Changing an antibody against a Caenorhabditis nigoni DUF38 protein

A phenylalanine in a loop marks this site on a DUF38 domain-containing protein from Caenorhabditis nigoni, with hydrophobic strands and an acidic loop nearby. The binder is an antibody Fv with heavy (HC) and light (LC) chains, each numbered sequentially. No design here has been made or assayed; all structures and outcomes are computed.

Target: MDSRKLEELDFHGLQKVLDFSEISKMDQWKSAKTLQISNFVKNVPVESLIHFNLIKMELFEVSLEMILSLKEAFLRSPHMMNYEINYRKSDAEEHLVELFGEDFELESLWYFGIPGNLENVILFGFFSNFIVFERISRNMVPIGARIL

Starting design: VH: QVQLPESGPRLVKPSETLSLTCSVSGESINNPGRIWTWIRQHPGKGLEWIGNIINGRFSLYSPSLKTRLTISIDTSKNQFYLRLNSATAADTAVYYCARFSILKTPSGQKSRGIDVWGQGTTVTVSS VL: DIVMTQSPLSLPVTPGEPASISCRSSQSVVDFKRRNLLDWYLQKPGQSPQLLIYLASNRASGVPDRFSGSGSGTYFTLKISRVEAEDVGVYYCMQNKLGVITFGQGTKVEIK

In silico complex, binder last:
Amino acid sequence: MDSRKLEELDFHGLQKVLDFSEISKMDQWKSAKTLQISNFVKNVPVESLIHFNLIKMELFEVSLEMILSLKEAFLRSPHMMNYEINYRKSDAEEHLVELFGEDFELESLWYFGIPGNLENVILFGFFSNFIVFERISRNMVPIGARIL
Amino acid sequence: QVQLPESGPRLVKPSETLSLTCSVSGESINNPGRIWTWIRQHPGKGLEWIGNIINGRFSLYSPSLKTRLTISIDTSKNQFYLRLNSATAADTAVYYCARFSILKTPSGQKSRGIDVWGQGTTVTVSS
Amino acid sequence: DIVMTQSPLSLPVTPGEPASISCRSSQSVVDFKRRNLLDWYLQKPGQSPQLLIYLASNRASGVPDRFSGSGSGTYFTLKISRVEAEDVGVYYCMQNKLGVITFGQGTKVEIK
Repeated sequence: MDSRKLEELDFHGLQKVLDFSEISKMDQWKSAKTLQISNFVKNVPVESLIHFNLIKMELFEVSLEMILSLKEAFLRSPHMMNYEINYRKSDAEEHLVELFGEDFELESLWYFGIPGNLENVILFGFFSNFIVFERISRNMVPIGARIL
Repeated sequence: QVQLPESGPRLVKPSETLSLTCSVSGESINNPGRIWTWIRQHPGKGLEWIGNIINGRFSLYSPSLKTRLTISIDTSKNQFYLRLNSATAADTAVYYCARFSILKTPSGQKSRGIDVWGQGTTVTVSS
Repeated sequence: DIVMTQSPLSLPVTPGEPASISCRSSQSVVDFKRRNLLDWYLQKPGQSPQLLIYLASNRASGVPDRFSGSGSGTYFTLKISRVEAEDVGVYYCMQNKLGVITFGQGTKVEIK
């Protein structure tokens, strides 16, 4: 890890798999605002992630439970801006339309309204090898897309 | 009429970076319902997907190329780009840029697929 | 990764006769909206590919009605009811589930 006490953490050039329980105890982890990890990480509780503004990381699994937890955290926490998480497997794929309704057009994209907020929505995307949550301006929602 | 000319060096030396540009003409690269795509075809072989840029923001890559590959977009120039690091002779191919889109017909039906292809540009990786 | 497997890889044809190409996926290509995310493309000699069939069974604009697609889930068929000389080229099936694209190996259709 070559990050300092800054608003950003960046892990690279390390072994193939990092154990989250060790790195999440670091003072740098708790104080950082941006996380970028190029290695696979395991044993990740969502609660350890929600202080970051920006995440780019890779997990072995992204569960439906994790997706629902991240959605709820984005709705409550205005500082969460963009989380991009690569994954190898997920149990969520077959449940998303039942839970969120039809996705927008080409790809598995959904737009969630934020209670009491007229300026922003939460974009959620579910792709074959990564997911994205992003806080976007409401005027960036395509014409014809539903805001849930 | 939408056109997608590819451009860039036709000869690349081994270990150097293969870089291509797709210039989108006839529409804005920001139009919704579009996925901008790179596809290649090795000599005598079939089509191979390289990667996409989705919603102008999210890049997806073929797993076999992911570690060497960057796809990016410049909306002010109406262009998107392919950058493939550490080129080898195995990267010799015809490279296409393409548009994956949803289009409504006059009857209101929706078509879906890769509906616009560039002409293709041959890139040779050789000493 | 979803692997797309075409059969046959080479298909010599006589003009006026029917032709059939199959495509099998290693996993279902059905999306959450119950659509079959399976396309067929034709690459005529010396040309860029062109879309023939989208969502398994819909003909793209300008595609003659002698082309038809069928199938669901993991097995799909492209049929040409009466082959014409202009139909020669390489046919590809393609899946696009969840933003990732995979082509079949291609089926070369040529006149006997």

1. True or false: the HC R57S mutant binds less tightly than the starting design. Prediction: true. Arg57 in CDR-H2 forms a salt bridge with target Glu134. Serine is short and uncharged, so losing that pairing probably matters, though the mutant has no reliable pose to inspect.

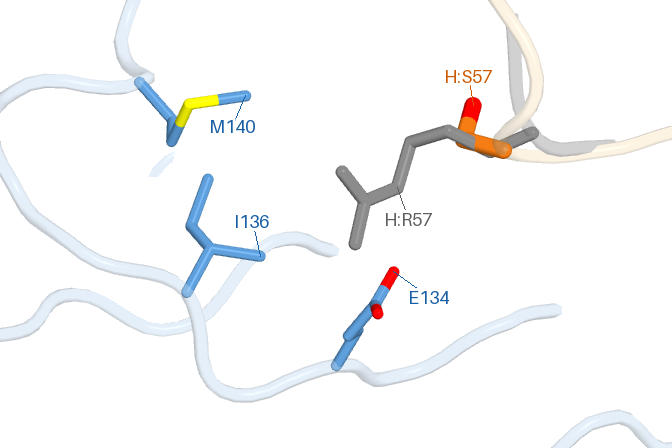
HC R57S is overlaid on the earlier pose near Glu134, Ile136 and Met140, with the old side chain gray, the new one orange and target residues blue. Throughout, dashed lines are the polar contacts of just the one model drawn; the text follows the consensus of the predictions, so the two can differ.

2. Is HC S101D neutral for binding? Prediction: no, it is beneficial, and it is carried forward. Neither serine nor aspartate at this CDR-H3 position makes steady contact with the target. HC Arg112 does gain a hydrogen bond to the backbone of target Glu105, so the aspartate may act indirectly by shaping the loop.

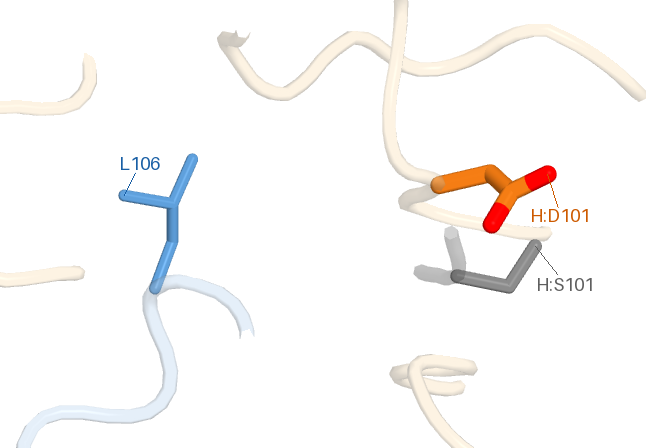
HC S101D is shown with target Leu106.

3. Could HC R57P with HC I102L tighten the hold? Prediction: no, it loosens. Proline keeps Arg57's contact with target Met140 but gives up the Glu134 salt bridge. In CDR-H3, Leu102 still meets target Leu106 but loses isoleucine's contact with Glu105. Elsewhere, HC Ile54 leaves target Phe127, while LC Leu98 reaches it and HC Ile35 meets Glu107. The missing bridge echoes the first mutant, but either change could contribute.

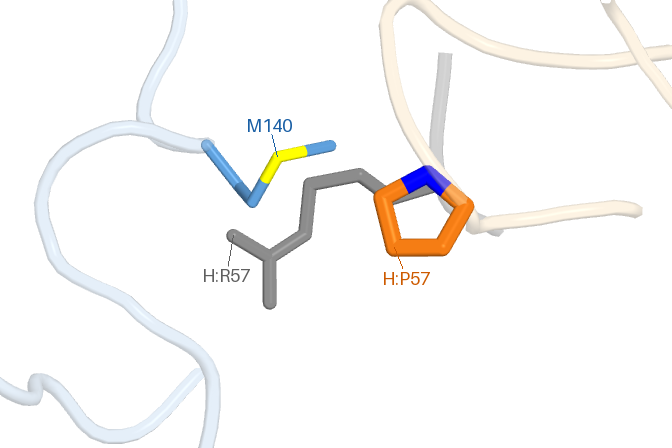
HC R57P is shown near target Met140, with the old binder overlaid on the new pose.

4. True or false: LC R35E binds less tightly than the best design so far. Prediction: true, by a wide margin. Arg35 in CDR-L1 only grazes target Leu106, and the mutant yields no dependable pose. Because Leu106 lies between Glu105 and Glu107, repulsion of the new negative charge is a plausible cause.

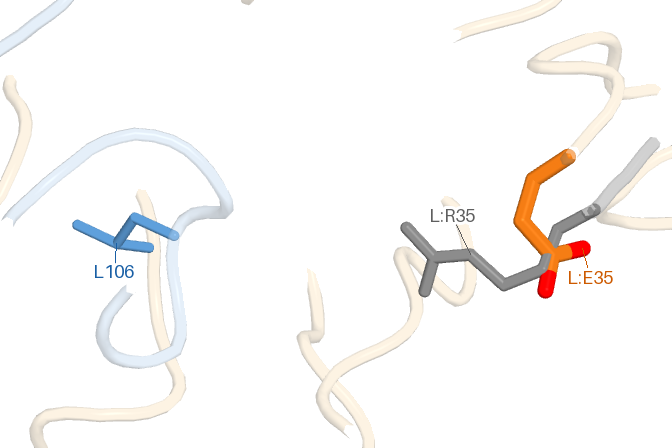
LC R35E is shown with target Leu106.

5. Is HC S111Q with LC R35I a neutral pair? Prediction: yes, roughly. Gln111 in CDR-H3 loses serine's faint contact with target Leu106, while Ile35 settles against that leucine. HC Arg112 shifts its hydrogen bond from the Glu105 backbone to that of Leu106, and LC Lys33 loses its salt bridge with target Glu102. Gains and losses may cancel, and LC position 35 appears not to require a positive charge. Neither change is kept.

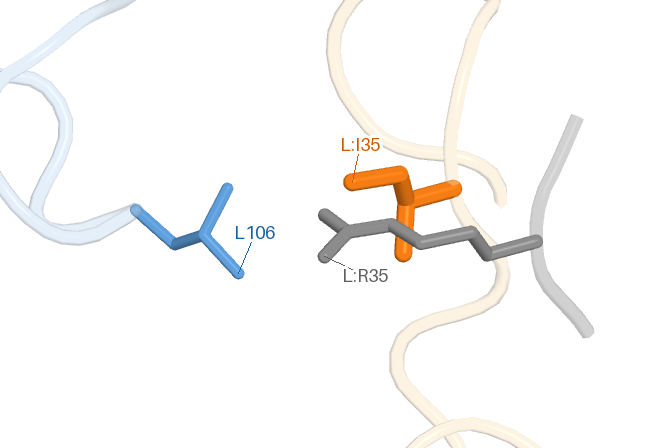
LC R35I is shown with target Leu106.

6. Might HC Q109E with LC V100P strengthen the grip? Prediction: no, it is much weaker. Gln109 in CDR-H3 has no steady target contact, and Val100 in CDR-L3 only brushes target Ser128. The mutant cannot be placed reliably, and these sparse contacts do not explain the loss. Added negative charge or a proline-distorted loop could be responsible.

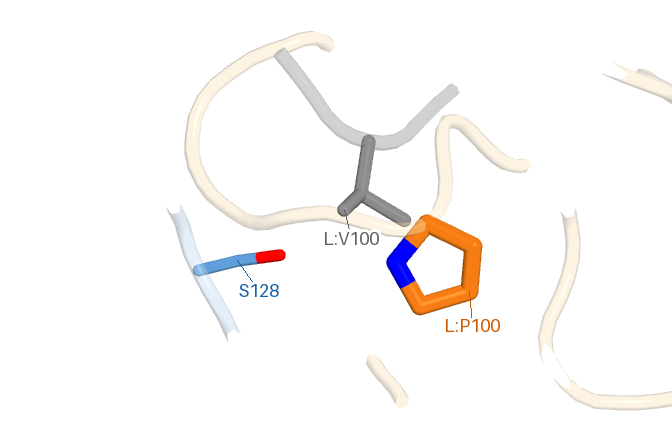
LC V100P is overlaid on the earlier pose near target Ser128.

7. True or false: HC N55F with HC R112N weakens binding. Prediction: true, greatly. Asn55 in CDR-H2 rests against target Leu109, and Arg112 in CDR-H3 donates a hydrogen bond to the Glu105 backbone. No trustworthy pose emerges. Phenylalanine may crowd the first spot, or asparagine may fall short at the second.

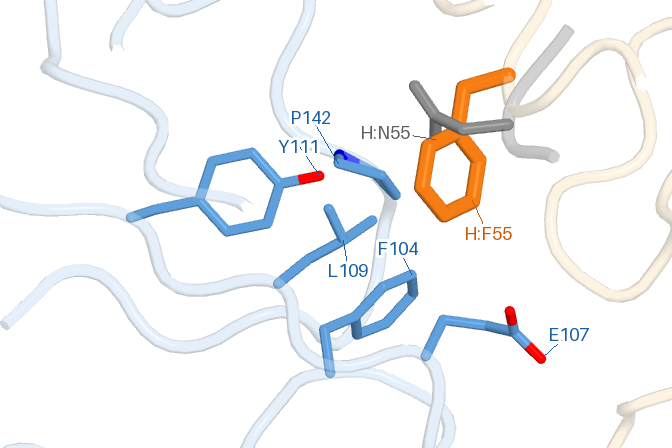
HC N55F is shown among target Phe104, Glu107, Leu109, Tyr111 and Pro142.

8. Does HC I54S leave binding unchanged? Prediction: no, it is very detrimental. Ile54 in CDR-H2 lies against target Glu107 and Phe127. Serine offers little nonpolar surface to cover an aromatic ring, which probably explains why the mutant finds no convincing pose.

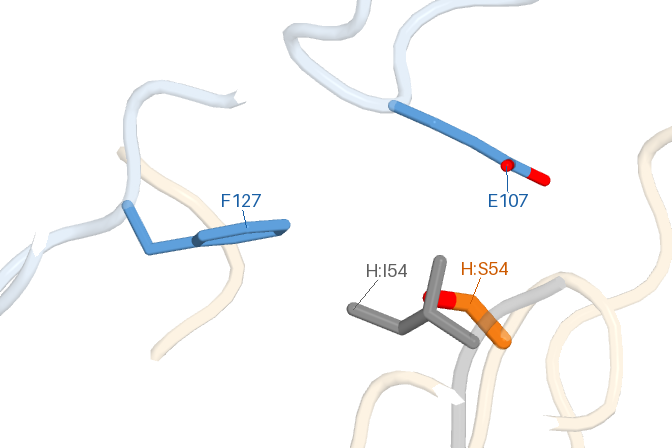
HC I54S is shown with target Glu107 and Phe127.

9. Could HC K110F with HC S111F give a tighter hold? Prediction: no, a far looser one. Both CDR-H3 residues skim target Leu106, and Lys110 also skims Glu105. The mutant's placement is uncertain. Two bulky rings and one less positive charge may suit this acidic loop poorly.

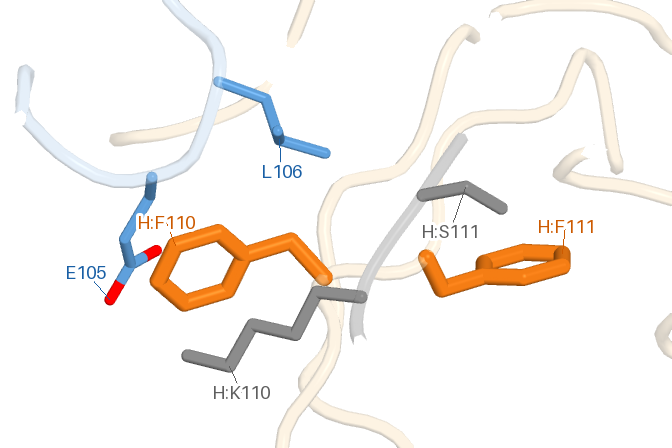
HC K110F and S111F are shown with target Glu105 and Leu106.

10. True or false: HC F58M with HC S59Y binds less tightly than the best design so far. Prediction: true. Phe58 in CDR-H2 covers target Leu109, Leu123, Phe127 and Val132, and methionine no longer reaches Leu123. Tyr59 just grazes target Phe130, where serine had no steady contact. LC Lys33 also stops packing against target Glu102. A broad ring may fill the hydrophobic patch better, though neither change is tried alone.

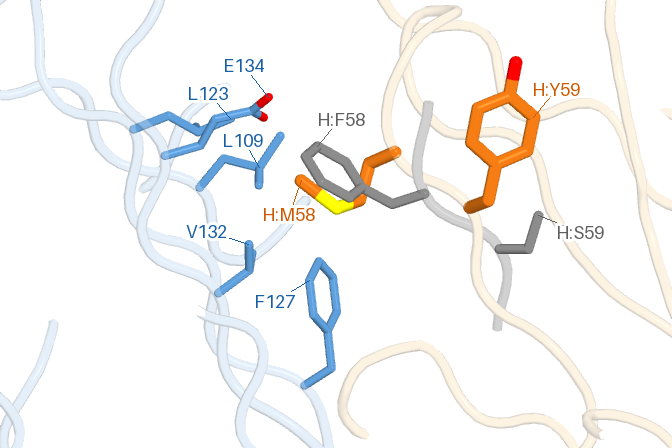
HC F58M and S59Y are shown with target Leu109, Leu123, Phe127, Val132 and Glu134.

11. Is HC R57V with HC L60N neutral? Prediction: no, it is strongly detrimental. Valine cannot form the salt bridge to target Glu134, and polar asparagine replaces a CDR-H2 leucine that sits against target Phe127 and Phe130. With no reliable pose, the two likely costs cannot be separated.

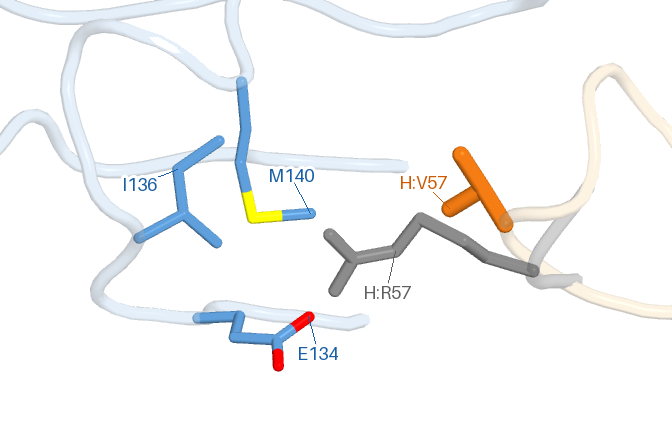
HC R57V is overlaid on the earlier pose near target Glu134, Ile136 and Met140.

12. Could LC F32S with LC V100Q tighten the hold? Prediction: yes, and both are carried forward. Phe32 in CDR-L1 leans on target Val97, whereas serine nestles against Glu93 and Glu94, with a backbone hydrogen bond to Glu93. Gln100 turns valine's faint contact with target Ser128 into a hydrogen bond. HC Arg112 adds another to the Leu106 backbone. Polar residues seem to suit this edge of the site, though the credit belongs to the pair.

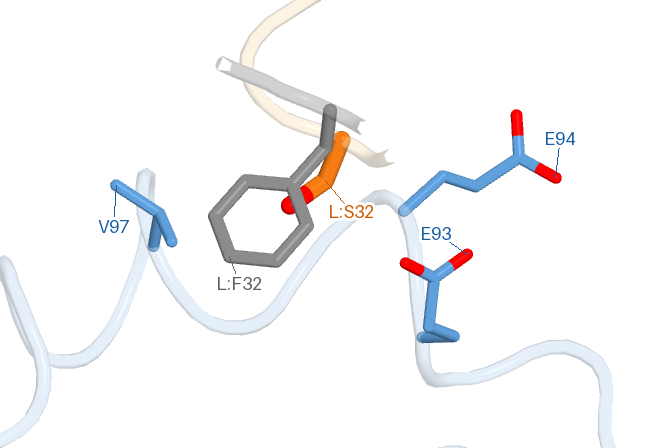
LC F32S is shown with target Glu93, Glu94 and Val97.

13. True or false: HC P32R binds less tightly than the best design so far. Prediction: false; binding is roughly equal, and the change is not kept. Pro32 in CDR-H1 lightly touches target Glu105 and Glu107. Arginine reaches Pro142 and Ile143, hydrogen bonding to the latter's backbone. HC Gly33, however, loses its backbone hydrogen bond to Glu107, perhaps offsetting the gain.

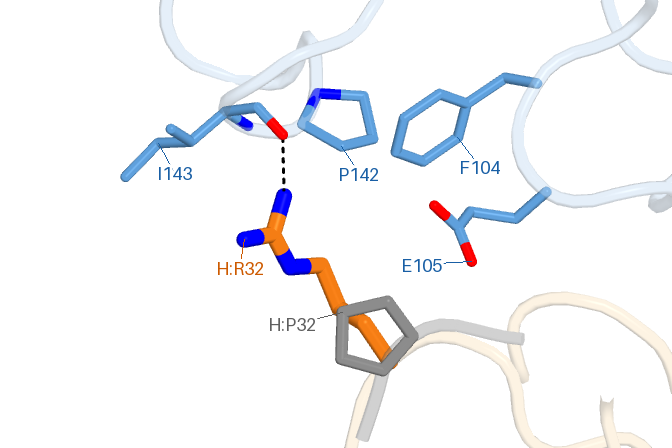
HC P32R is shown with target Phe104, Glu105, Pro142 and Ile143.

14. Is HC P32R with HC R112K neutral? Prediction: no, it is beneficial, and both are kept. This time Arg32 lies against target Phe104 and Pro142 and forms a salt bridge with Glu107, while Gly33 keeps its hydrogen bond. Lys112 retains the bond to the Glu105 backbone and the packing against Leu106, losing only the Leu106 backbone bond. Since P32R alone is neutral, the lysine appears to matter, either by itself or by letting Arg32 settle differently.

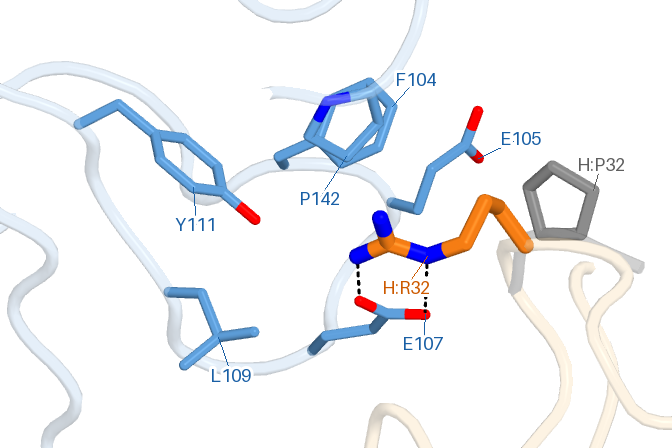
HC P32R is shown with target Phe104, Glu105, Glu107, Leu109, Tyr111 and Pro142.

15. Could HC I35R give a firmer grip? Prediction: no, a much looser one. Ile35 in CDR-H1 only skims target Leu106, and arginine adds a hydrogen bond to the Glu107 backbone. Yet HC Arg32, Ile54 and Asn55 lose their packing against target Phe104, Glu107 and Leu109, respectively. The long side chain probably displaces its neighbours.

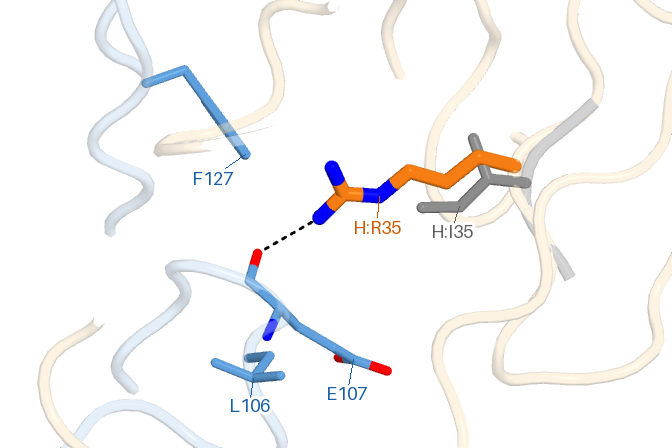
HC I35R is shown near target Leu106, Glu107 and Phe127, with the old binder overlaid on the new pose.

The best design overall is mutant 14, carrying HC P32R, S101D and R112K with LC F32S and V100Q. It is predicted to bind far better than the start, with a confidently modelled interface.

Final design: VH: QVQLPESGPRLVKPSETLSLTCSVSGESINNRGRIWTWIRQHPGKGLEWIGNIINGRFSLYSPSLKTRLTISIDTSKNQFYLRLNSATAADTAVYYCARFDILKTPSGQKSKGIDVWGQGTTVTVSS VL: DIVMTQSPLSLPVTPGEPASISCRSSQSVVDSKRRNLLDWYLQKPGQSPQLLIYLASNRASGVPDRFSGSGSGTYFTLKISRVEAEDVGVYYCMQNKLGQITFGQGTKVEIK

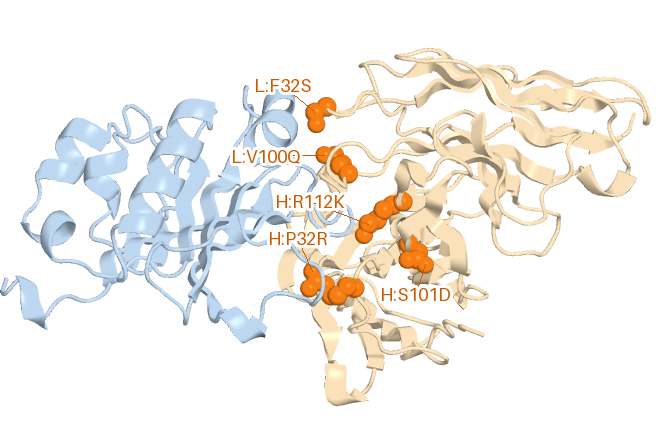
The final complex has the target pale blue, the binder pale orange and the changed side chains as orange spheres.

What does this target want from a binder? The predictions favor a hydrophobic CDR-H2 core, with HC Ile54 on target Phe127, HC Phe58 across Leu109, Leu123, Phe127 and Val132, and HC Leu60 on Phe130. Beside it, HC Arg57 pairs with target Glu134.

Along the acidic loop, they favor long, positive side chains: HC Arg32 at target Glu107 together with HC Lys112 at the Glu105 backbone, and LC Lys33 at Glu102. HC Asp101 seems to help indirectly. At the polar edge, they favor LC Ser32 by target Glu94 together with LC Gln100 at Ser128, whose backbone also bonds to LC Leu98.

They disfavor serine at HC 54, losing HC Arg57, glutamate at LC 35 and arginine at HC 35. Paired changes also cast doubt on proline at LC 100 and on large rings at HC 55, 110 and 111.